# Editing a minibinder against a PadR regulator

The target is a bacterial protein containing a PadR transcription regulator N-terminal domain: MANYLGEFEIIVLAALVRLGDDAYGVSINDEIESRTGRTSSVGALYTTLSRLSAKGYVRSRLGEATPQRGGRAKKYFEITSEGLASLEQSARVLHGMLGGIAGWPQKAPG

The starting design is an 84-residue minibinder: MTPREREIKKYAFDINYMLEKGDPNPPEIEVGKDFVEAYFRGKTYRLPIESKEDLEFLAEALIEEFGFDPDAEVVRAIREVINQ

Co-folded model of the target and the binder:
Amino acid sequence: MANYLGEFEIIVLAALVRLGDDAYGVSINDEIESRTGRTSSVGALYTTLSRLSAKGYVRSRLGEATPQRGGRAKKYFEITSEGLASLEQSARVLHGMLGGIAGWPQKAPG
Amino acid sequence: MTPREREIKKYAFDINYMLEKGDPNPPEIEVGKDFVEAYFRGKTYRLPIESKEDLEFLAEALIEEFGFDPDAEVVRAIREVINQ
């Protein structure tokens, strides 16, 4: 049971994989919007990142503070090896359920 | 973590996000005894303040989770209200 991911969890983890070392709040939302057209609330992102971190699928680090950021460090998020394994498992499950259906839009069920 | 602490941490994330997104045009943030309000791009984002402890927790979240300098403008504003 612990390895199942919700839909938005999958989207967030995939965004972390795509962004690599450059994943922070704004870049993650921008990546999701760019790839999916989906606009999500900032609160939904925080809640999802927190849930993924509690599962051990995400970790965070503070970057360097700079004068341009008023002395604030940028908080980066990274997928863990366990998170990547969970994402890959979810992708395999979805592919297995959709595989024959992927041919389905061209062939009537039946 | 309590539901209230989660609500405050969520607001801290929102403040950090708006500051990241809005550079060089950051949100206007007002800190008071009853509310923290951020005005950003025509919208108001408000956290009701129920006690002095809420402000203390918000400042701690900004510093410890989001790497805010203790001298950051919003952190100083929170501390000024706490000390009234």
């Amino acid at each position: 049971m612990a390895n199942y991911l919700g839909e938005f969890e999958i989207i967030v983890l995939a965004a972390l994989v795509r962004l690599g070392d450059d994943a922070y709040g704004v870049s993650i939302n921008d990546e999701i919007e760019s790839r999916t057209g989906r606009t999500s609330s900032v609160g939904a992102l925080y809640t999802t990142l927190s849930r993924l971190s509690a599962k051990g699928y995400v970790r965070s680090r503070l970057g360097e503070a700079t004068p341009q950021r008023g002395g604030r460090a940028k908080k980066y998020f990274e997928i863990t090896s366990e998170g990547l394994a969970s994402l890959e498992q979810s992708a395999r499950v979805l592919h297995g359920m959709l595989g024959g259906i992927a041919g389905w839009p061209q062939k009537a069920p039946g | 973590m309590t539901p209230r602490e989660r609500e405050i941490k969520k607001y801290a994330f929102d403040i950090n996000y708006m500051l990241e997104k809005g550079d060089p045009n950051p949100p206007e943030i007002e800190v008071g005894k009853d509310f923290v309000e951020a005005y950003f791009r025509g919208k108001t984002y408000r956290l009701p303040i129920e006690s002095k402890e809420d402000l203390e927790f918000l400042a701690e979240a900004l510093i410890e989770e989001f790497g805010f300098d203790p001298d950051a403008e919003v952190v100083r504003a929170i501390r000024e209200v706490i000390n009234q």

The site on the target has a helical part, including Gly25, Val26, Asn29, Asp30 and much of the stretch from Val42 to Ser50. Strands contribute Leu62, Lys75 and Phe77, while loops supply Tyr24 and a positively charged run from Arg69 to Lys74. The binder meets this surface with two helices and a loop.

All structures and outcomes here are computed by a model that predicts the interface; none is measured in a lab.

## Step 1: Asp69→Ser

Binder Asp69 sits in a loop and only grazes target Gly71. What does serine do here?

Prediction: Expected affinity stays about the same, and the starting design remains the current lead. The variant cannot be placed on the target reliably, so its contacts offer no explanation.

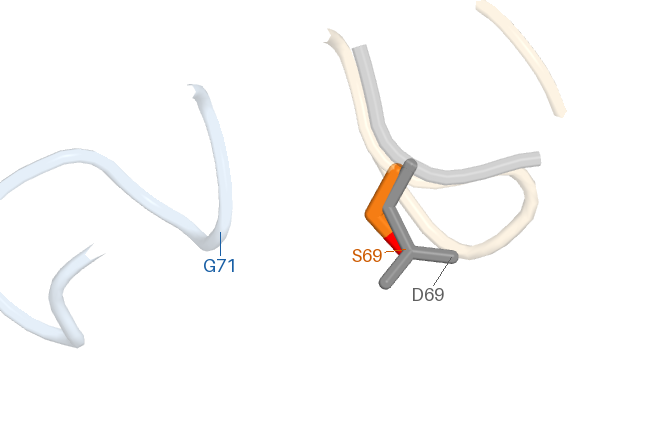
Asp69→Ser near target Gly71, with the old side chain in gray, the new one in orange and target residues in blue. Throughout, dashed lines are the polar contacts of just the one model drawn; some don't hold up in repeat predictions, and the text doesn't count them.

## Step 2: Arg6→Phe

Arg6, in the binder's first helix, makes no lasting contact with the target. What happens when it becomes phenylalanine?

Prediction: Predicted affinity increases greatly, and this variant becomes the current lead. Phe6 rests against target Tyr46, Thr47 and Ser50. The likely reason is that a nonpolar side chain can cover the surface around Tyr46, where flexible, charged arginine tends to stay in water.

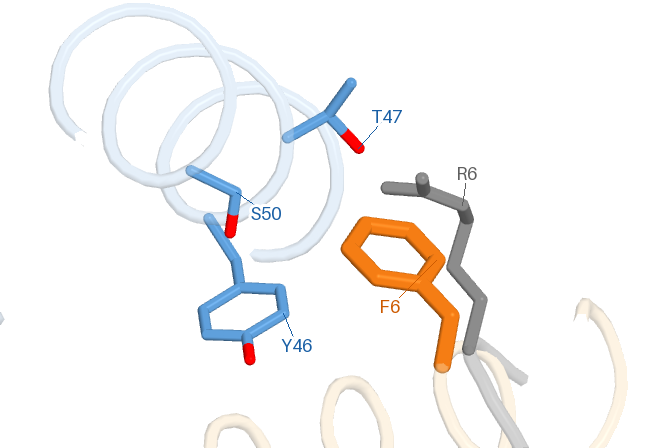
Arg6→Phe beside target Tyr46, Thr47 and Ser50.

## Step 3: Phe13→Leu

Phe13, also in the first helix, nestles among target Val42, Leu45, Tyr46 and Phe77. How does leucine fare in its place?

Prediction: The edit is expected to hurt badly and is dropped. No dependable bound arrangement emerges. Leucine is hydrophobic too, but it may be too small to fill the space the ring occupies.

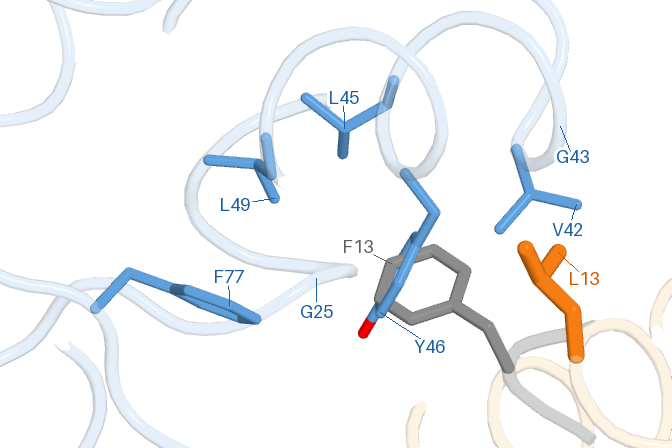
Phe13→Leu with target residues including Val42, Leu45, Tyr46 and Phe77.

## Step 4: Phe13→Ile

What if binder Phe13, in that same hydrophobic patch, becomes isoleucine?

Prediction: Predicted affinity decreases sharply, so Phe13 stays. Ile13 reaches only target Tyr46. Binder Phe6 also loses target Tyr46 and Ser50, and binder Lys10 loses target Gly43. New contacts from binder Glu65 to target Lys75 and from binder Phe66 to target Tyr46 do not compensate. Both edits at position 13 suggest that the patch needs a broad aromatic ring.

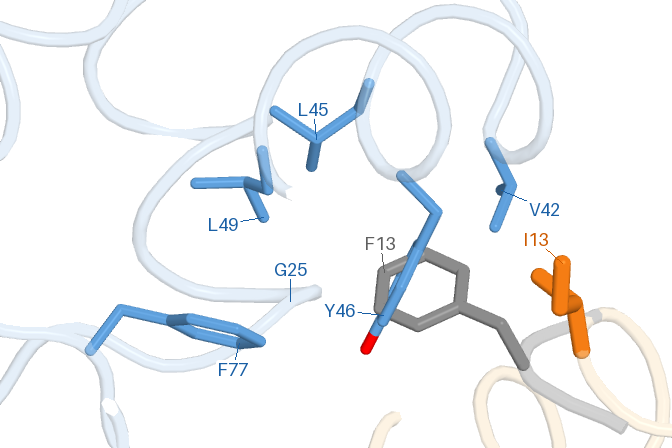
Phe13→Ile with target residues including Val42, Leu45, Tyr46 and Phe77.

## Step 5: Asp69→Ser

With Phe6 in place, binder Asp69 brushes target Gly70 and Gly71. How does serine do in this setting?

Prediction: Little changes in predicted affinity, and the edit is not kept. Ser69 only skims target Gly71, which suggests that the acidic group matters little at this edge of the interface.

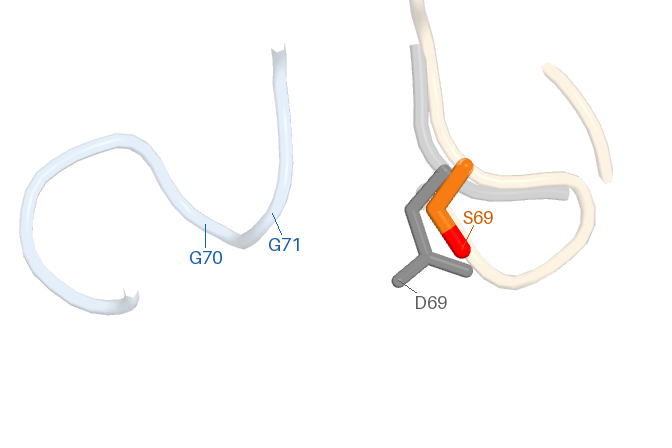
Asp69→Ser near target Gly70 and Gly71.

## Step 6: Tyr17→His

Tyr17, in the binder's first helix, lies against target Gly25, Val26, Asn29 and Val42 and hydrogen-bonds to Asn29. What follows from a swap to histidine?

Prediction: This is expected to hurt, and the current lead stands. His17 keeps the other three neighbors but loses Asn29, probably because it is shorter. Binder Lys21 also loses its salt bridge to target Asp30, although binder Glu20 now touches target Val26 and hydrogen-bonds to its backbone.

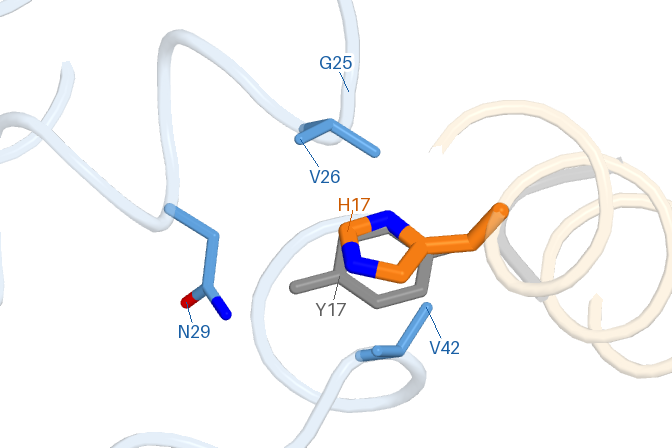
Tyr17→His among target Gly25, Val26, Asn29 and Val42.

## Step 7: Tyr17→Ser

Binder Tyr17 offers those same target residues both a ring and a hydroxyl. What about serine, which also carries a hydroxyl?

Prediction: A large decrease in predicted affinity rules it out. The modelled complex is too uncertain to read, but serine presumably can neither cover the target's valines nor extend its hydroxyl to Asn29.

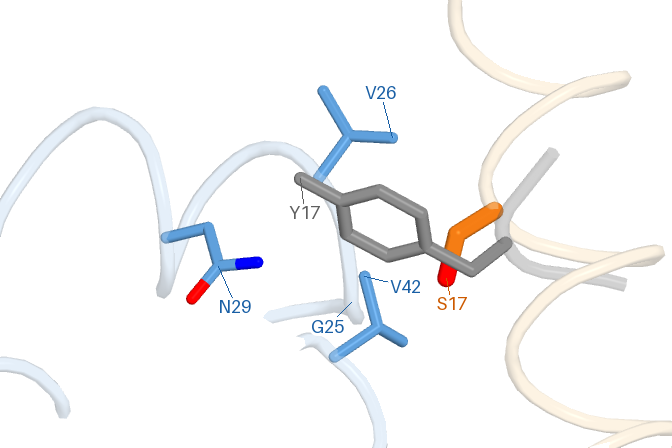
Tyr17→Ser among target Gly25, Val26, Asn29 and Val42.

## Step 8: Lys21→Trp

Lys21, late in the binder's first helix, touches target Val26 and forms a salt bridge with target Asp30. How does tryptophan compare?

Prediction: Tryptophan is expected to hurt a great deal, and Lys21 stays. Without a trustworthy placement of the binder, the cause is unclear. The bulky ring may not fit, and the lost charge may contribute.

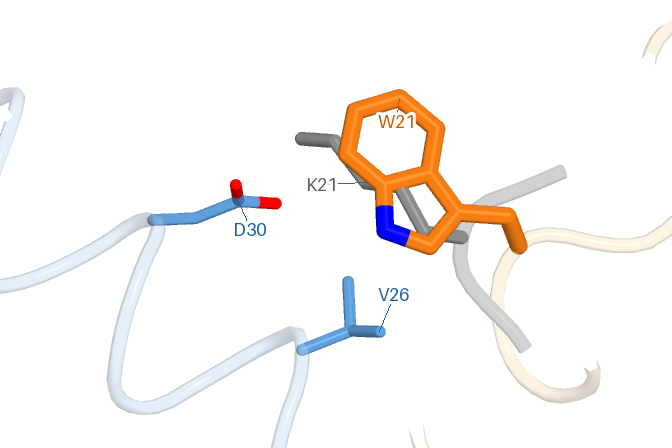
Lys21→Trp beside target Val26 and Asp30.

## Step 9: Phe66→Leu

Phe66, in the binder's second helix, leans on target Lys75. What is the effect of leucine?

Prediction: Predicted affinity decreases steeply, so the edit is set aside. The binder's position is again uncertain. The ring may provide a flat surface for the lysine's carbon chain, or it may support the binder's own fold.

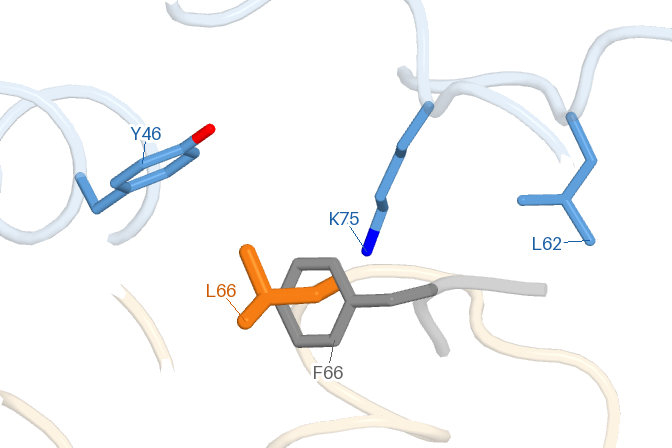
Phe66→Leu with target Tyr46, Leu62 and Lys75.

## Step 10: Asp14→Leu

Asp14, in the binder's first helix, makes only glancing contact with target Val42 and Gly43. What does leucine do there?

Prediction: The edit is expected to help, and it joins Phe6 in the current lead. Leu14 settles against target Val42. A carboxylate is costly to shield from water, so a nonpolar side chain is probably a better neighbor for this valine.

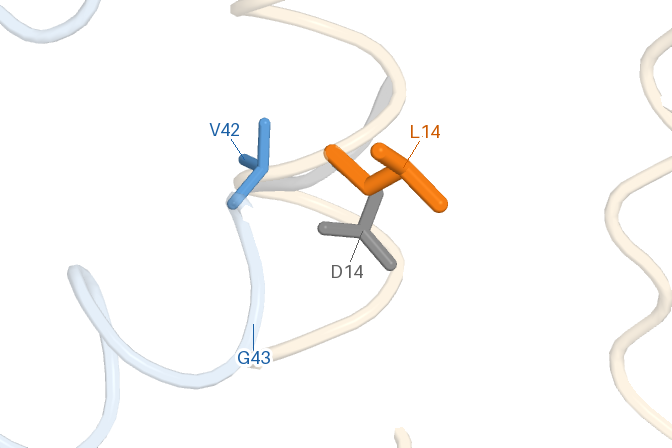
Asp14→Leu beside target Val42 and Gly43.

## Step 11: Tyr17→Ile

Binder Tyr17 still contacts target Gly25, Val26 and Val42 and hydrogen-bonds to Asn29. How does isoleucine perform?

Prediction: Predicted affinity decreases, and tyrosine is retained. Ile17 touches target Gly25 and Val42 but misses Val26 and Asn29. Binder Glu20 again picks up contact with Val26 and a hydrogen bond to its backbone. Histidine and isoleucine both cost less than serine, which suggests that bulk does part of tyrosine's job and reaching Asn29 does more.

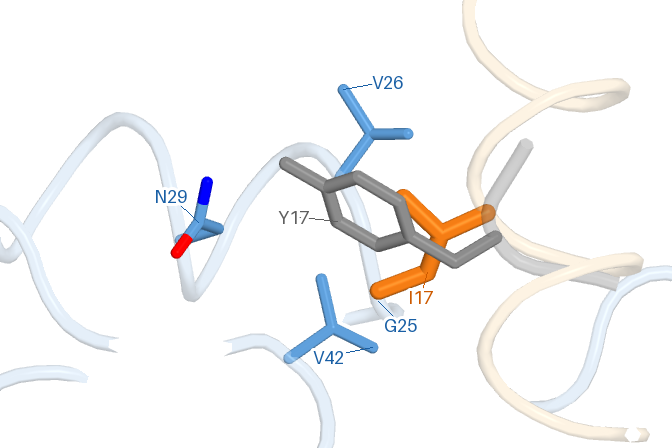
Tyr17→Ile among target Gly25, Val26, Asn29 and Val42.

## Step 12: Glu20→Thr

Glu20, in the binder's first helix, rests on target Tyr24 and forms a salt bridge with target Arg69. What happens with threonine?

Prediction: Threonine is expected to hurt and is not carried forward. Thr20 has only faint contact with target Val26 and Arg72. Hydrogen bonds also disappear between binder Asn16 and target Arg72, and between the backbones of binder Gly67 and target Ala73. A negative charge here probably helps hold the target's basic loop in place.

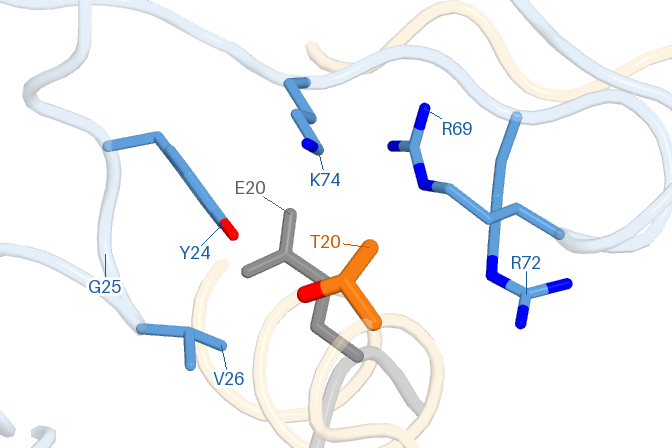
Glu20→Thr with target residues including Tyr24, Val26, Arg69 and Arg72.

## Step 13: Glu20→Asp

What if binder Glu20, against target Tyr24 and paired with target Arg69, is shortened by one carbon to aspartate?

Prediction: Predicted affinity increases, and Asp20 enters the current lead alongside Phe6 and Leu14. It keeps both contacts and adds a salt bridge to target Arg72. The shorter side chain seems to hold its charge where both arginines can reach it.

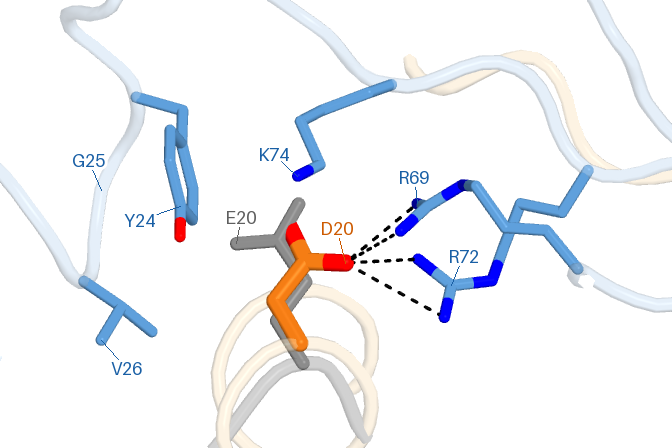
Glu20→Asp with target residues including Tyr24, Arg69 and Arg72.

## Step 14: Glu65→Gln

Glu65, in the binder's second helix, hydrogen-bonds to target Tyr46. It also lies against target Lys75, forming a salt bridge and a hydrogen bond through its own backbone. How does neutral glutamine compare?

Prediction: Expected affinity is essentially unchanged, so Glu65 stays. Gln65 gives up the salt bridge and the bond to Tyr46, but hydrogen-bonds to Lys75 through both backbone and side chain. Binder Phe13 also gains contact with target Leu49. These changes may roughly cancel.

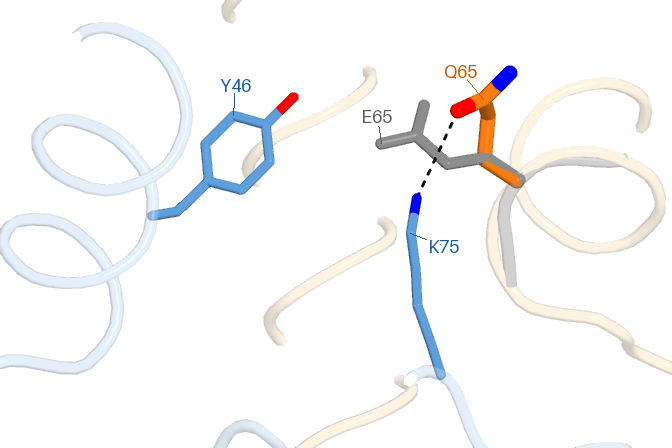
Glu65→Gln beside target Tyr46 and Lys75.

## Step 15: Asp20→Tyr

Binder Asp20 touches target Tyr24 and pairs with target Arg69 and Arg72. What does tyrosine do at this position?

Prediction: It is expected to hurt severely, and the current lead is unchanged. Tyr20 lies along target Arg72, Ala73 and Lys74 and hydrogen-bonds to their backbone. Binder Leu19, Asp69 and Ala72 gain contacts with that loop too. However, both salt bridges vanish, as do hydrogen bonds from binder Asn16, Tyr17 and Glu65 to target Arg72, Asn29 and Lys75, respectively. The new contacts apparently cannot repay the lost charge and the disturbance elsewhere.

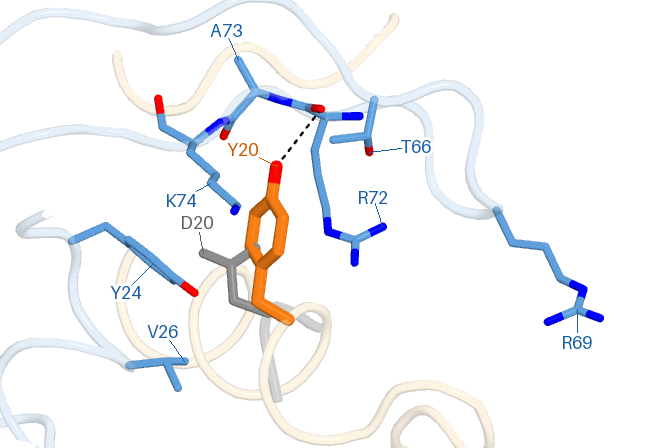
Asp20→Tyr with target residues including Tyr24, Arg69, Arg72, Ala73 and Lys74.

## Step 16: Phe6→Leu

Binder Phe6 covers target Tyr46, Thr47 and Ser50. How does leucine fare here?

Prediction: Predicted affinity holds about level, and Phe6 is kept. Leu6 touches only target Tyr46, while binder Phe13 gains contact with target Gly25. Nonpolar contact with Tyr46 therefore looks like the main contribution of position 6, with or without a ring.

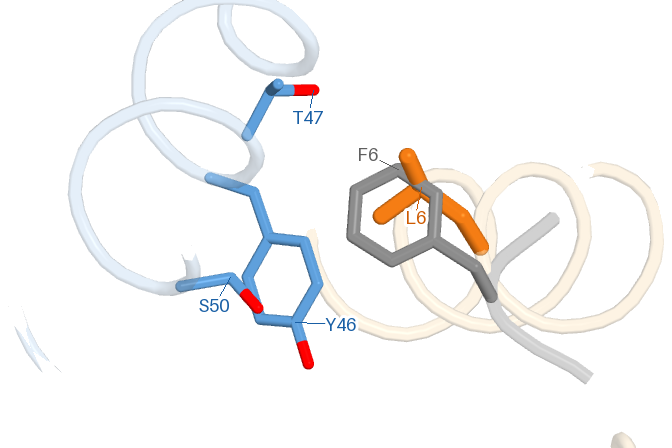
Phe6→Leu beside target Tyr46, Thr47 and Ser50.

## Arg6→Phe + Asp14→Leu + Glu20→Asp

The best-ranked design in the series carries these three edits. Its predicted affinity is far higher than the starting design's, and its interface is modelled with confidence.

Its sequence is: MTPREFEIKKYAFLINYMLDKGDPNPPEIEVGKDFVEAYFRGKTYRLPIESKEDLEFLAEALIEEFGFDPDAEVVRAIREVINQ

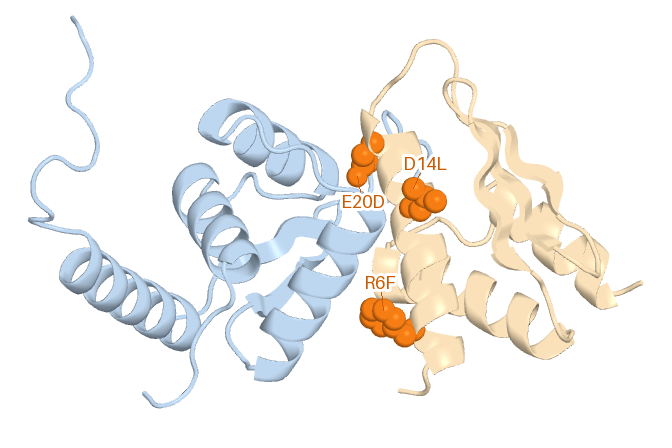
The whole complex, with the target in pale blue, the binder in pale orange and the side chains of Arg6→Phe + Asp14→Leu + Glu20→Asp as orange spheres.

## What this target wants from a binder

The predictions favor a first helix that presents nonpolar side chains to the target's Val42 and Tyr46 region: phenylalanine or leucine at binder position 6, phenylalanine at 13 and leucine at 14. At position 17 they favor tyrosine, which both covers target Val26 and Val42 and reaches Asn29.

Facing the target's basic loop, they favor an acid at binder position 20, preferably aspartate, which pairs with target Arg69 and Arg72. Binder Lys21 and Phe66 are worth keeping, though each is compared with only one alternative. Binder position 65 tolerates glutamine, and position 69 tolerates serine.

The choices expected to weaken binding are arginine at 6, aspartate at 14, smaller replacements for the rings at 13, 17 and 66, tryptophan at 21, and uncharged threonine or tyrosine at 20.